# A minibinder against a bacterial Rieske domain-containing protein

The target sequence: MWFWVTADADVRCDHKLGRVAMIAGEDFVFVGARPVVTGDEPLRRPIGGCPNVNVGIKPCTTTFDVQTGRSGFVTIAGRPVIRADLAGTTDGTPQGGVRYRVEHPGQLLVSEMP

The starting binder, 77 residues long: VSLRRTGKAKAVEATLRYYSDGKRRTERGTIDLAKNPDEQASRRLAKMQRARERLEREARENGEEPPPSNFDLRAIN

Folding the sequences together gives this model.
């Protein structure tokens, strides 16, 4: 069971302090007065506050992809709802090895079975 | 689930697509944004999630991969 992700979700890089600035473009479907995140909206989102920086170490600053978390069942205007099992990679060092995940989906009212 | 009016939209179309007996089926309904849209949307979503769960359970009991299904919400004028 995974809750749907809303625009104010707490989404962070694997380093725990980098916060993804999530966005939701849909303006007609809400949970708890918050718009639901769909489709490709988690792509290329800014990450602020990642502490993983040193000589030759790039901090997480941007999300690259969505590896998990797109609903296989519910879509809004053809775009899959994003679930709390959202995860993907960031641009942080080591490349391809750093991910981001949902710490809190933004609401605890609506969920779906995987 | 809450639905809000977008400037031009008067309703939301809810569409369930699934397979039954090897045939693709589509069920559509309309949610009037002027008439308790949140209750209608939430009840319809819950009903469709239960239908999905039943279809998936039946497929797994037969040792099969669950056929694809989809529930879509789309604003309409």
């Amino acid at each position: 069971m995974w809750f749907w992700v809303t625009a104010d979700a707490d989404v962070r890089c694997d380093h725990k302090l980098g916060r993804v600035a999530m966005i939701a473009g849909e303006d007609f479907v809400f949970v708890g007065a918050r718009p639901v995140v769909t489709g490709d909206e988690p792509l290329r989102r800014p990450i602020g506050g990642c502490p993983n920086v040193n000589v030759g170490i790039k901090p997480c600053t941007t999300t690259f992809d969505v590896q998990t978390g797109r609903s296989g069942f519910v879509t809004i205007a053809g775009r899959p709802v994003i679930r709390a099992d959202l995860a993907g990679t960031t641009d942080g060092t080591p490349q391809g090895g750093v991910r981001y995940r949902v710490e809190h989906p933004g609401q605890l009212l609506v969920s779906e079975m995987p | 689930v809450s639905l809000r009016r977008t400037g031009k939209a008067k309703a939301v179309e809810a569409t369930l697509r699934y397979y039954s007996d090897g045939k693709r089926r589509t069920e559509r309904g309309t949610i009037d944004l002027a008439k308790n849209p949140d209750e209608q949307a939430s009840r319809r979503l819950a009903k469709m999630q239960r239908a999905r769960e039943r279809l998936e359970r039946e497929a797994r009991e037969n040792g099969e991969e669950p056929p694809p299904s989809n529930f879509d919400l789309r604003a309409i004028n």

The site centres on a target strand, Val74 to Ile76, and the loops around it, which present the aromatic rings of Trp4, Phe28, Phe30 and Phe73. The binder's third strand pairs along the target strand, its N-terminal loop follows target Phe28 to Phe30, and its helix faces target Trp4, Phe73 and the C-terminal tail.

All structures and outcomes here come from a prediction model, so real binding may differ. Every swap is in the binder, and each variant is built on and compared with the running best, initially the starting design.

## The N-terminal loop and the third strand

Here p.Arg4Ile + p.Phe71Val sharply lowers predicted binding. In the starting design, binder Arg4 hydrogen-bonds backbone to backbone with target Phe28 and lies against target Phe30. Binder Phe71 pairs with the backbone of target Phe73 and Thr75 and touches the Phe73 ring. Both replacements are shorter and may lose that reach, but the variant cannot be placed reliably on the target, and the two effects cannot be separated.

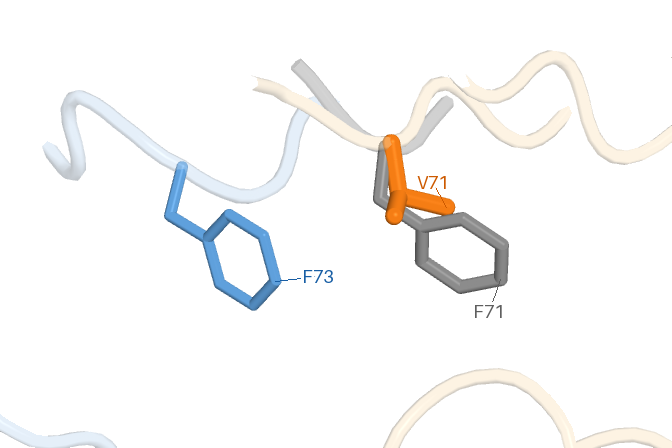
The p.Phe71Val swap beside target Phe73, with the old side chain gray, the new one orange and the target blue. Throughout, dashed lines are the polar contacts of just the one model drawn; the text follows the consensus of the predictions, so the two can differ.

When p.Val1Lys + p.Leu16Ile + p.Asp72Glu is modelled, the complex is greatly destabilized. Binder Val1 normally touches target Trp4 and Val110, binder Leu16 meets target Phe73, and binder Asp72 hydrogen-bonds to target Thr75 and the backbone of Ala77 and Gly78. No dependable arrangement emerges for the variant. A charge at a nonpolar contact, a shifted branch point or an overlong acid could each be responsible.

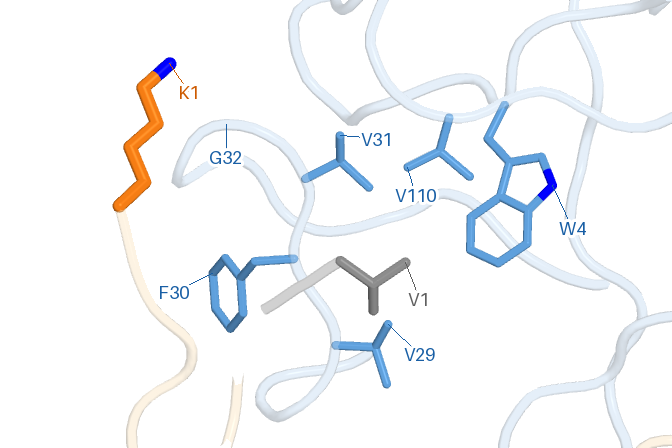
The p.Val1Lys swap, laid onto the earlier design's pose, near target Trp4, Val29, Phe30 and Val110.

## The helix and the strand edge

For p.Leu45Tyr, predicted binding to the target is lower. Leucine at this helix position rests on target Trp4. Tyrosine keeps that contact, reaches target Val74 and Val110, and adds a hydrogen bond to the backbone of target Ser111. These contacts do not explain the loss, a reminder that touching more of the target need not improve a design.

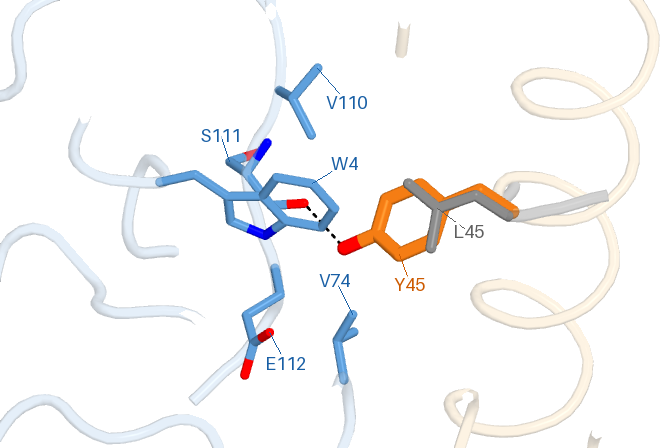
The p.Leu45Tyr swap among target Trp4, Val74, Val110, Ser111 and Glu112.

The next variant is p.Leu73Lys. Predicted outcome: a large loss of affinity. Binder Leu73 sits in the third strand, where its backbone pairs with target Thr75 and Ala77. Lysine has the same backbone groups, yet the model finds no convincing complex. The side chain therefore seems to matter, perhaps because a charge is costly to bury where leucine supports the paired strand.

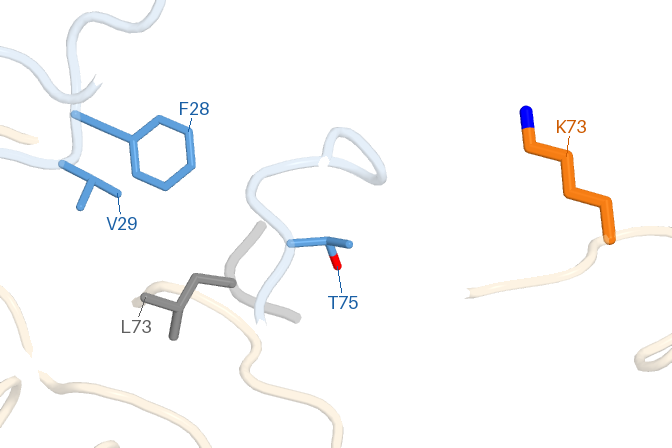
The p.Leu73Lys swap, laid onto the earlier design's pose, near target Phe28, Val29 and Thr75.

In the p.Phe71Tyr variant, predicted recognition of the target is better. Like phenylalanine, tyrosine pairs with the backbone of target Phe73 and Thr75 and rests against the Phe73 ring. The swap preserves the aromatic shape and adds only a hydroxyl, with no new contact to account for the gain. This variant becomes the running best.

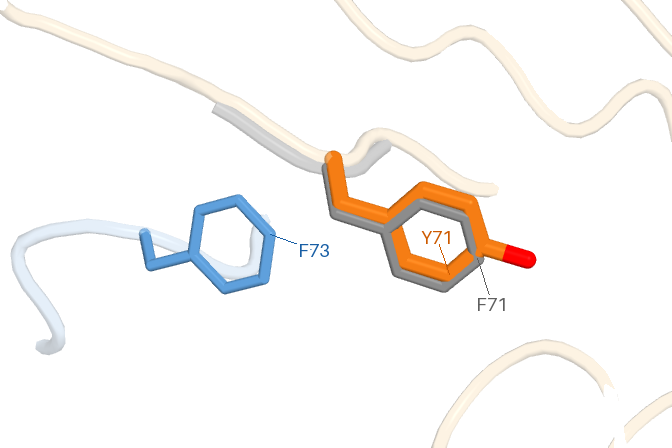
The p.Phe71Tyr swap next to target Phe73.

Here's what p.Ser69Pro does to this binder: it greatly lowers predicted affinity. Binder Ser69 lies in the loop leading into the third strand and touches target Phe73. With proline, the binder's placement becomes uncertain. Proline restricts the backbone and removes an amide hydrogen, which may be awkward in this particular sequence, though no contacts are available to confirm that.

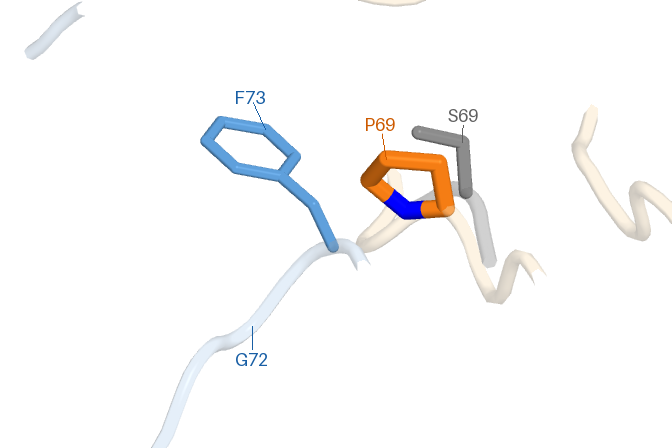
The p.Ser69Pro swap near target Gly72 and Phe73.

## The N-terminal loop and the helix face

Here p.Thr6Lys + p.Gln49Met raises predicted binding. Binder Lys6 touches target Phe28 as threonine did, and brings a positive charge to a loop carrying target Glu26 and Asp27. In the helix, binder Met49 trades glutamine's hydrogen bond to the target Ser111 backbone for packing against target Trp4 and Glu112. Binder Val1 loses touch with target Val110. Favorable charge or added nonpolar packing could explain the gain, and both swaps enter the running best.

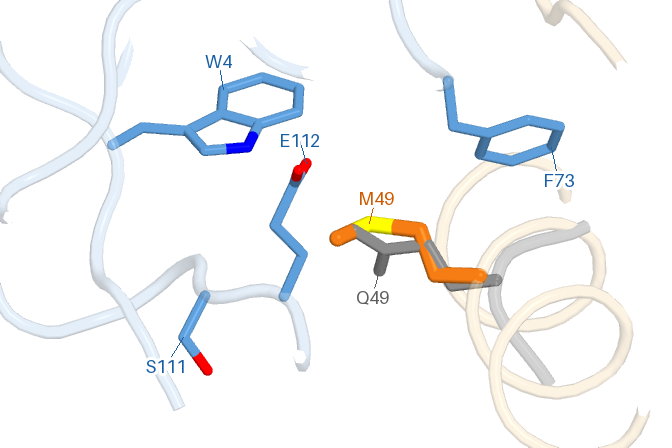
The p.Gln49Met swap among target Trp4, Phe73, Ser111 and Glu112.

When p.Ser2Gln + p.Arg4Ile is modelled, the complex is strongly destabilized. Binder Ser2 and Arg4 fasten the N-terminal loop through backbone hydrogen bonds to target Phe30 and Phe28, respectively, and the variant has no trustworthy docked position. Isoleucine at position 4 has now appeared in two heavy losses. That casts suspicion on it, although it has company both times.

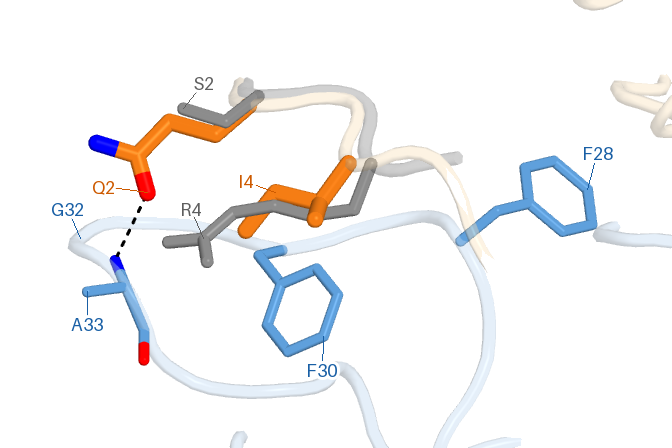
The p.Ser2Gln and p.Arg4Ile swaps near target Phe28, Phe30, Gly32 and Ala33.

For p.Leu3Tyr + p.Lys6Glu + p.Arg60Gln, predicted binding is much lower. Binder Tyr3 keeps leucine's contact with target Val29, and helix position 60 has no lasting target contact before or after. The clear change is at binder position 6, where lysine lay against target Phe28 and glutamate now presses close to target Asp27. Repulsion between the two acids is a plausible cause, though this variant does not isolate it.

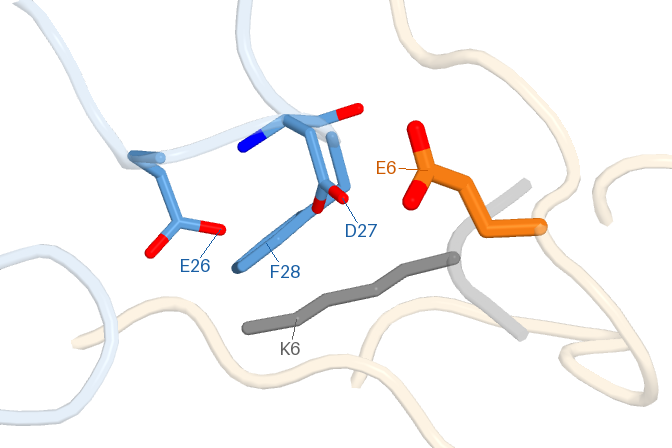
The p.Lys6Glu swap beside target Glu26, Asp27 and Phe28.

## Target Phe28 and the helix rim

The next variant is p.Ser2Val + p.Glu53Val + p.Ala75Phe. Predicted outcome: a steep loss of affinity. In the running best, binder Ser2 pairs with target Phe30, binder Glu53 touches target Met113, and binder Ala75 sits against target Phe28. The variant yields no credible complex. Phenylalanine may crowd a space that fits alanine, and valine is a poor helix former at position 53, but any of the swaps could be responsible.

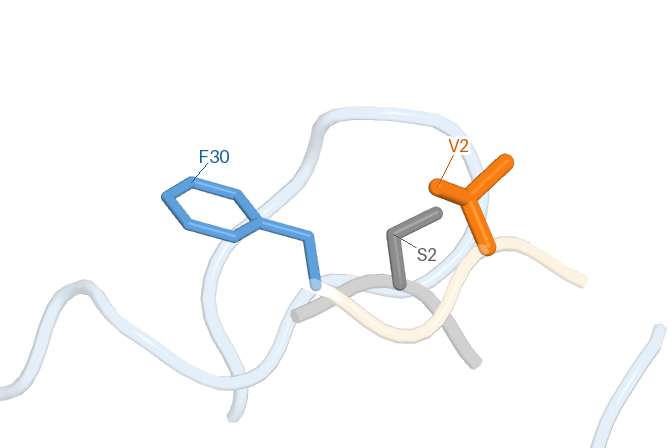
The p.Ser2Val swap next to target Phe30.

In the p.Leu45Phe + p.Glu53Asp + p.Asp72Thr variant, predicted recognition is far poorer. The swaps put a ring at the contact with target Trp4, shorten the acid beside target Met113, and remove the carboxylate near target Thr75, Ala77 and Gly78. The model cannot settle on a binding arrangement. The result fits the earlier losses with an aromatic at binder position 45 and a replacement for Asp72, without singling out either.

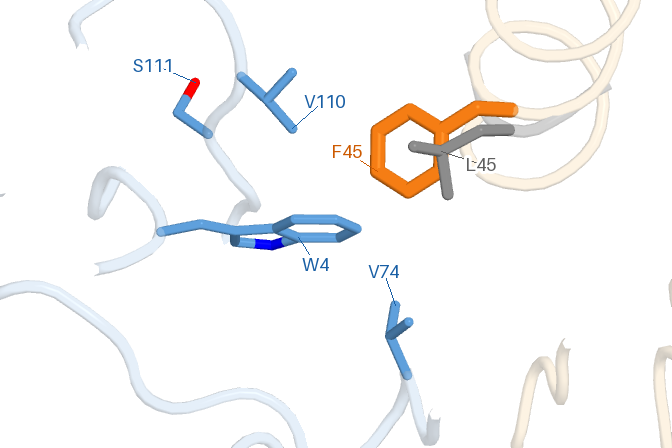
The p.Leu45Phe swap among target Trp4, Val74, Val110 and Ser111.

Here's what p.Arg4Gln + p.Ala75Ser does to this binder: it sharply lowers predicted affinity. Both positions normally meet target Phe28, binder Arg4 through its backbone and binder Ala75 through packing. Glutamine may cover neighboring target Phe30 less well than arginine, while serine puts a hydroxyl at a nonpolar contact. With no reliable placement for the variant, both explanations remain conjecture.

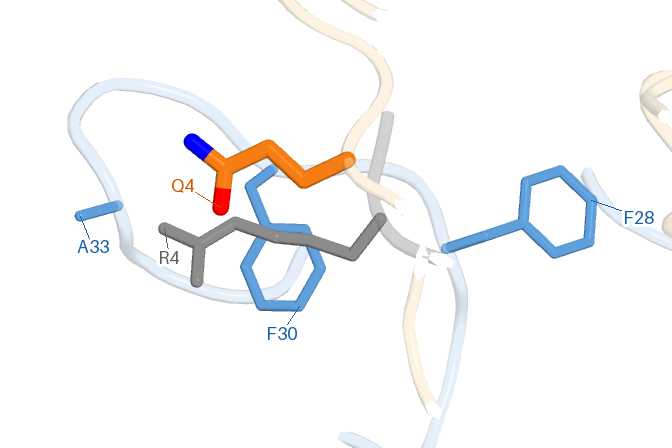
The p.Arg4Gln swap near target Phe28, Phe30 and Ala33.

Here p.Ala75Leu lowers predicted binding. Leucine still rests on target Phe28, but over in the helix, binder Met49 loses its contact with target Glu112. The extra bulk may nudge the whole binder out of its preferred seating. Taken with the phenylalanine and serine variants, this single swap suggests that position 75 suits a side chain both small and nonpolar.

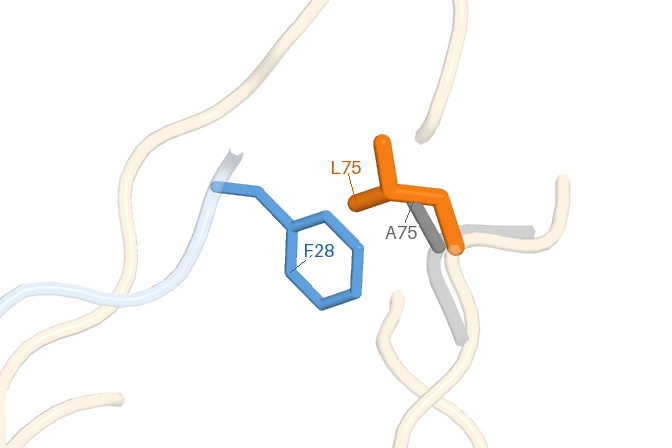
The p.Ala75Leu swap against target Phe28.

## Around target Phe73

When p.Arg17Asp + p.Ala51Met + p.Ser69Pro is modelled, the complex is stabilized. Binder positions 17, in the first strand, and 51, in the helix, make no persistent target contact before or after, while binder Pro69 touches target Phe73 as serine did. Binder Met49 shifts from target Trp4 to Phe73, and binder Arg52 picks up hydrogen bonds to the backbone of target Met113 and Pro114. Binder Glu53 lets go of target Met113.

The same proline fared badly earlier, so its effect appears to depend on the surrounding sequence. Either its two companions or the previously adopted Lys6 and Met49 may help accommodate it. All three swaps join the running best.

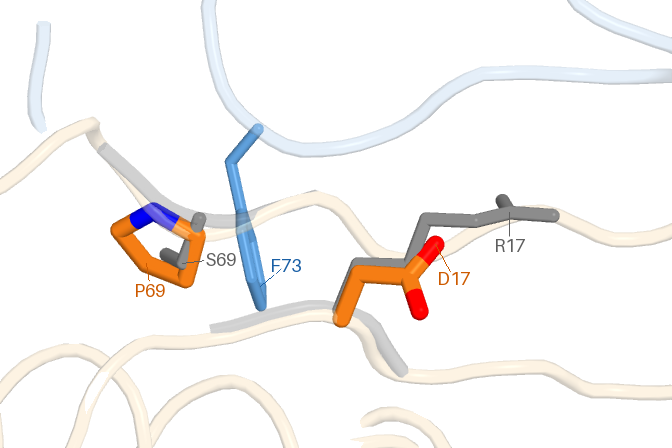
The p.Ser69Pro and p.Arg17Asp swaps, shown with target Phe73.

For p.Met48Glu, predicted binding is far lower. Binder Met48 extends from the helix onto target Phe73, one of several side chains gathered around that ring. With glutamate, the model no longer docks the binder with confidence. A carboxylate probably pays heavily for shedding water in such a nonpolar cluster.

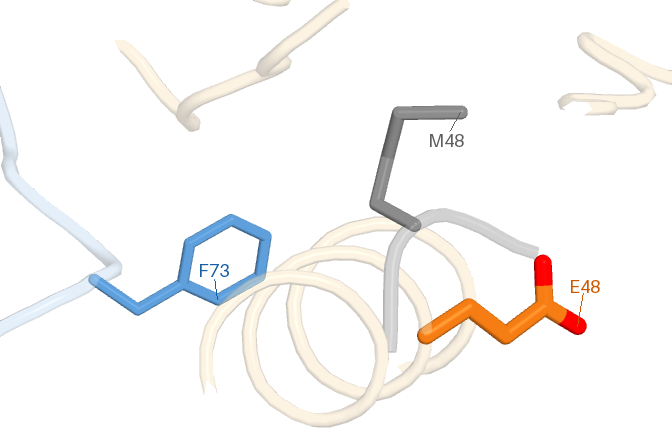
The p.Met48Glu swap, laid onto the earlier design's pose, beside target Phe73.

The next variant is p.Met48Tyr. Predicted outcome: a loss of affinity, milder than with glutamate. Tyrosine only grazes target Phe73, and binder Asn70 loses its hydrogen bond to target Thr75. A rigid ring seems unable to follow the surface as flexible methionine does, so shape probably matters here alongside polarity.

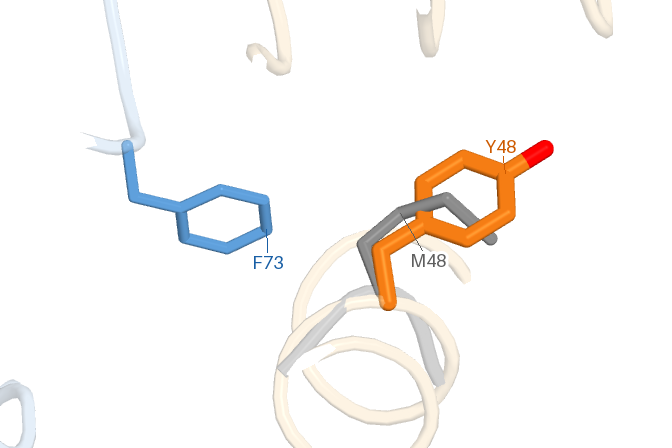
The p.Met48Tyr swap beside target Phe73.

## The whole interface

The best design overall carries p.Thr6Lys + p.Arg17Asp + p.Gln49Met + p.Ala51Met + p.Ser69Pro + p.Phe71Tyr. It is predicted to bind far better than the start, with a confidently modelled interface.

Its sequence: VSLRRKGKAKAVEATLDYYSDGKRRTERGTIDLAKNPDEQASRRLAKMMRMRERLEREARENGEEPPPPNYDLRAIN

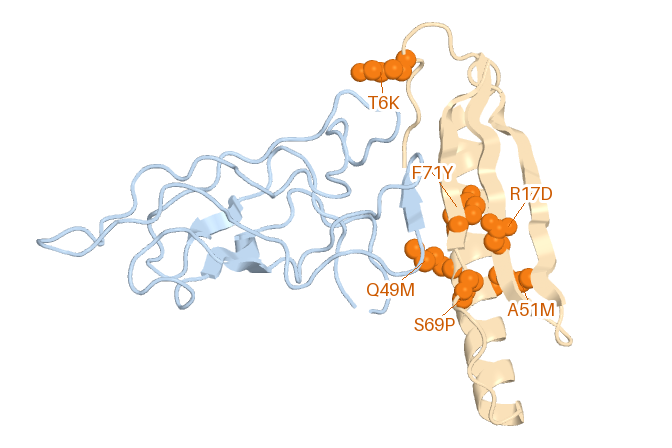
The whole final complex, with the target pale blue, the binder pale orange and side chains that differ from the start as orange spheres.

The predictions favor a binder that surrounds target Phe73 with largely nonpolar surface, here from Leu16, Met48, Met49, Arg52, Pro69 and Tyr71. Position 48 suits flexible methionine, position 71 prefers tyrosine to phenylalanine, and proline at 69 is favored only in the later sequence context. Binder Leu45 covers target Trp4, while binder Arg52 holds the backbone of the target's tail.

They also favor preserving both stretches of backbone pairing: binder Tyr71 and Leu73 with target Phe73, Thr75 and Ala77, and binder Ser2 and Arg4 with target Phe30 and Phe28. Binder Asn70 and Asp72 add short polar side chains beside target Thr75. The case for Ser2, Arg4 and Asp72 is less direct, since they are only ever swapped in combination.

Against target Phe28, the modelled preference is for nonpolar Leu73 and small Ala75 in the binder. Nearby, a positive side chain appears to suit the target's acidic loop, and in the final complex binder Lys6 forms a salt bridge with target Glu26. The predictions argue against glutamate at binder position 48, lysine at 73, tyrosine at 45 or 48, extra bulk at 75 and, more tentatively, an acid at 6.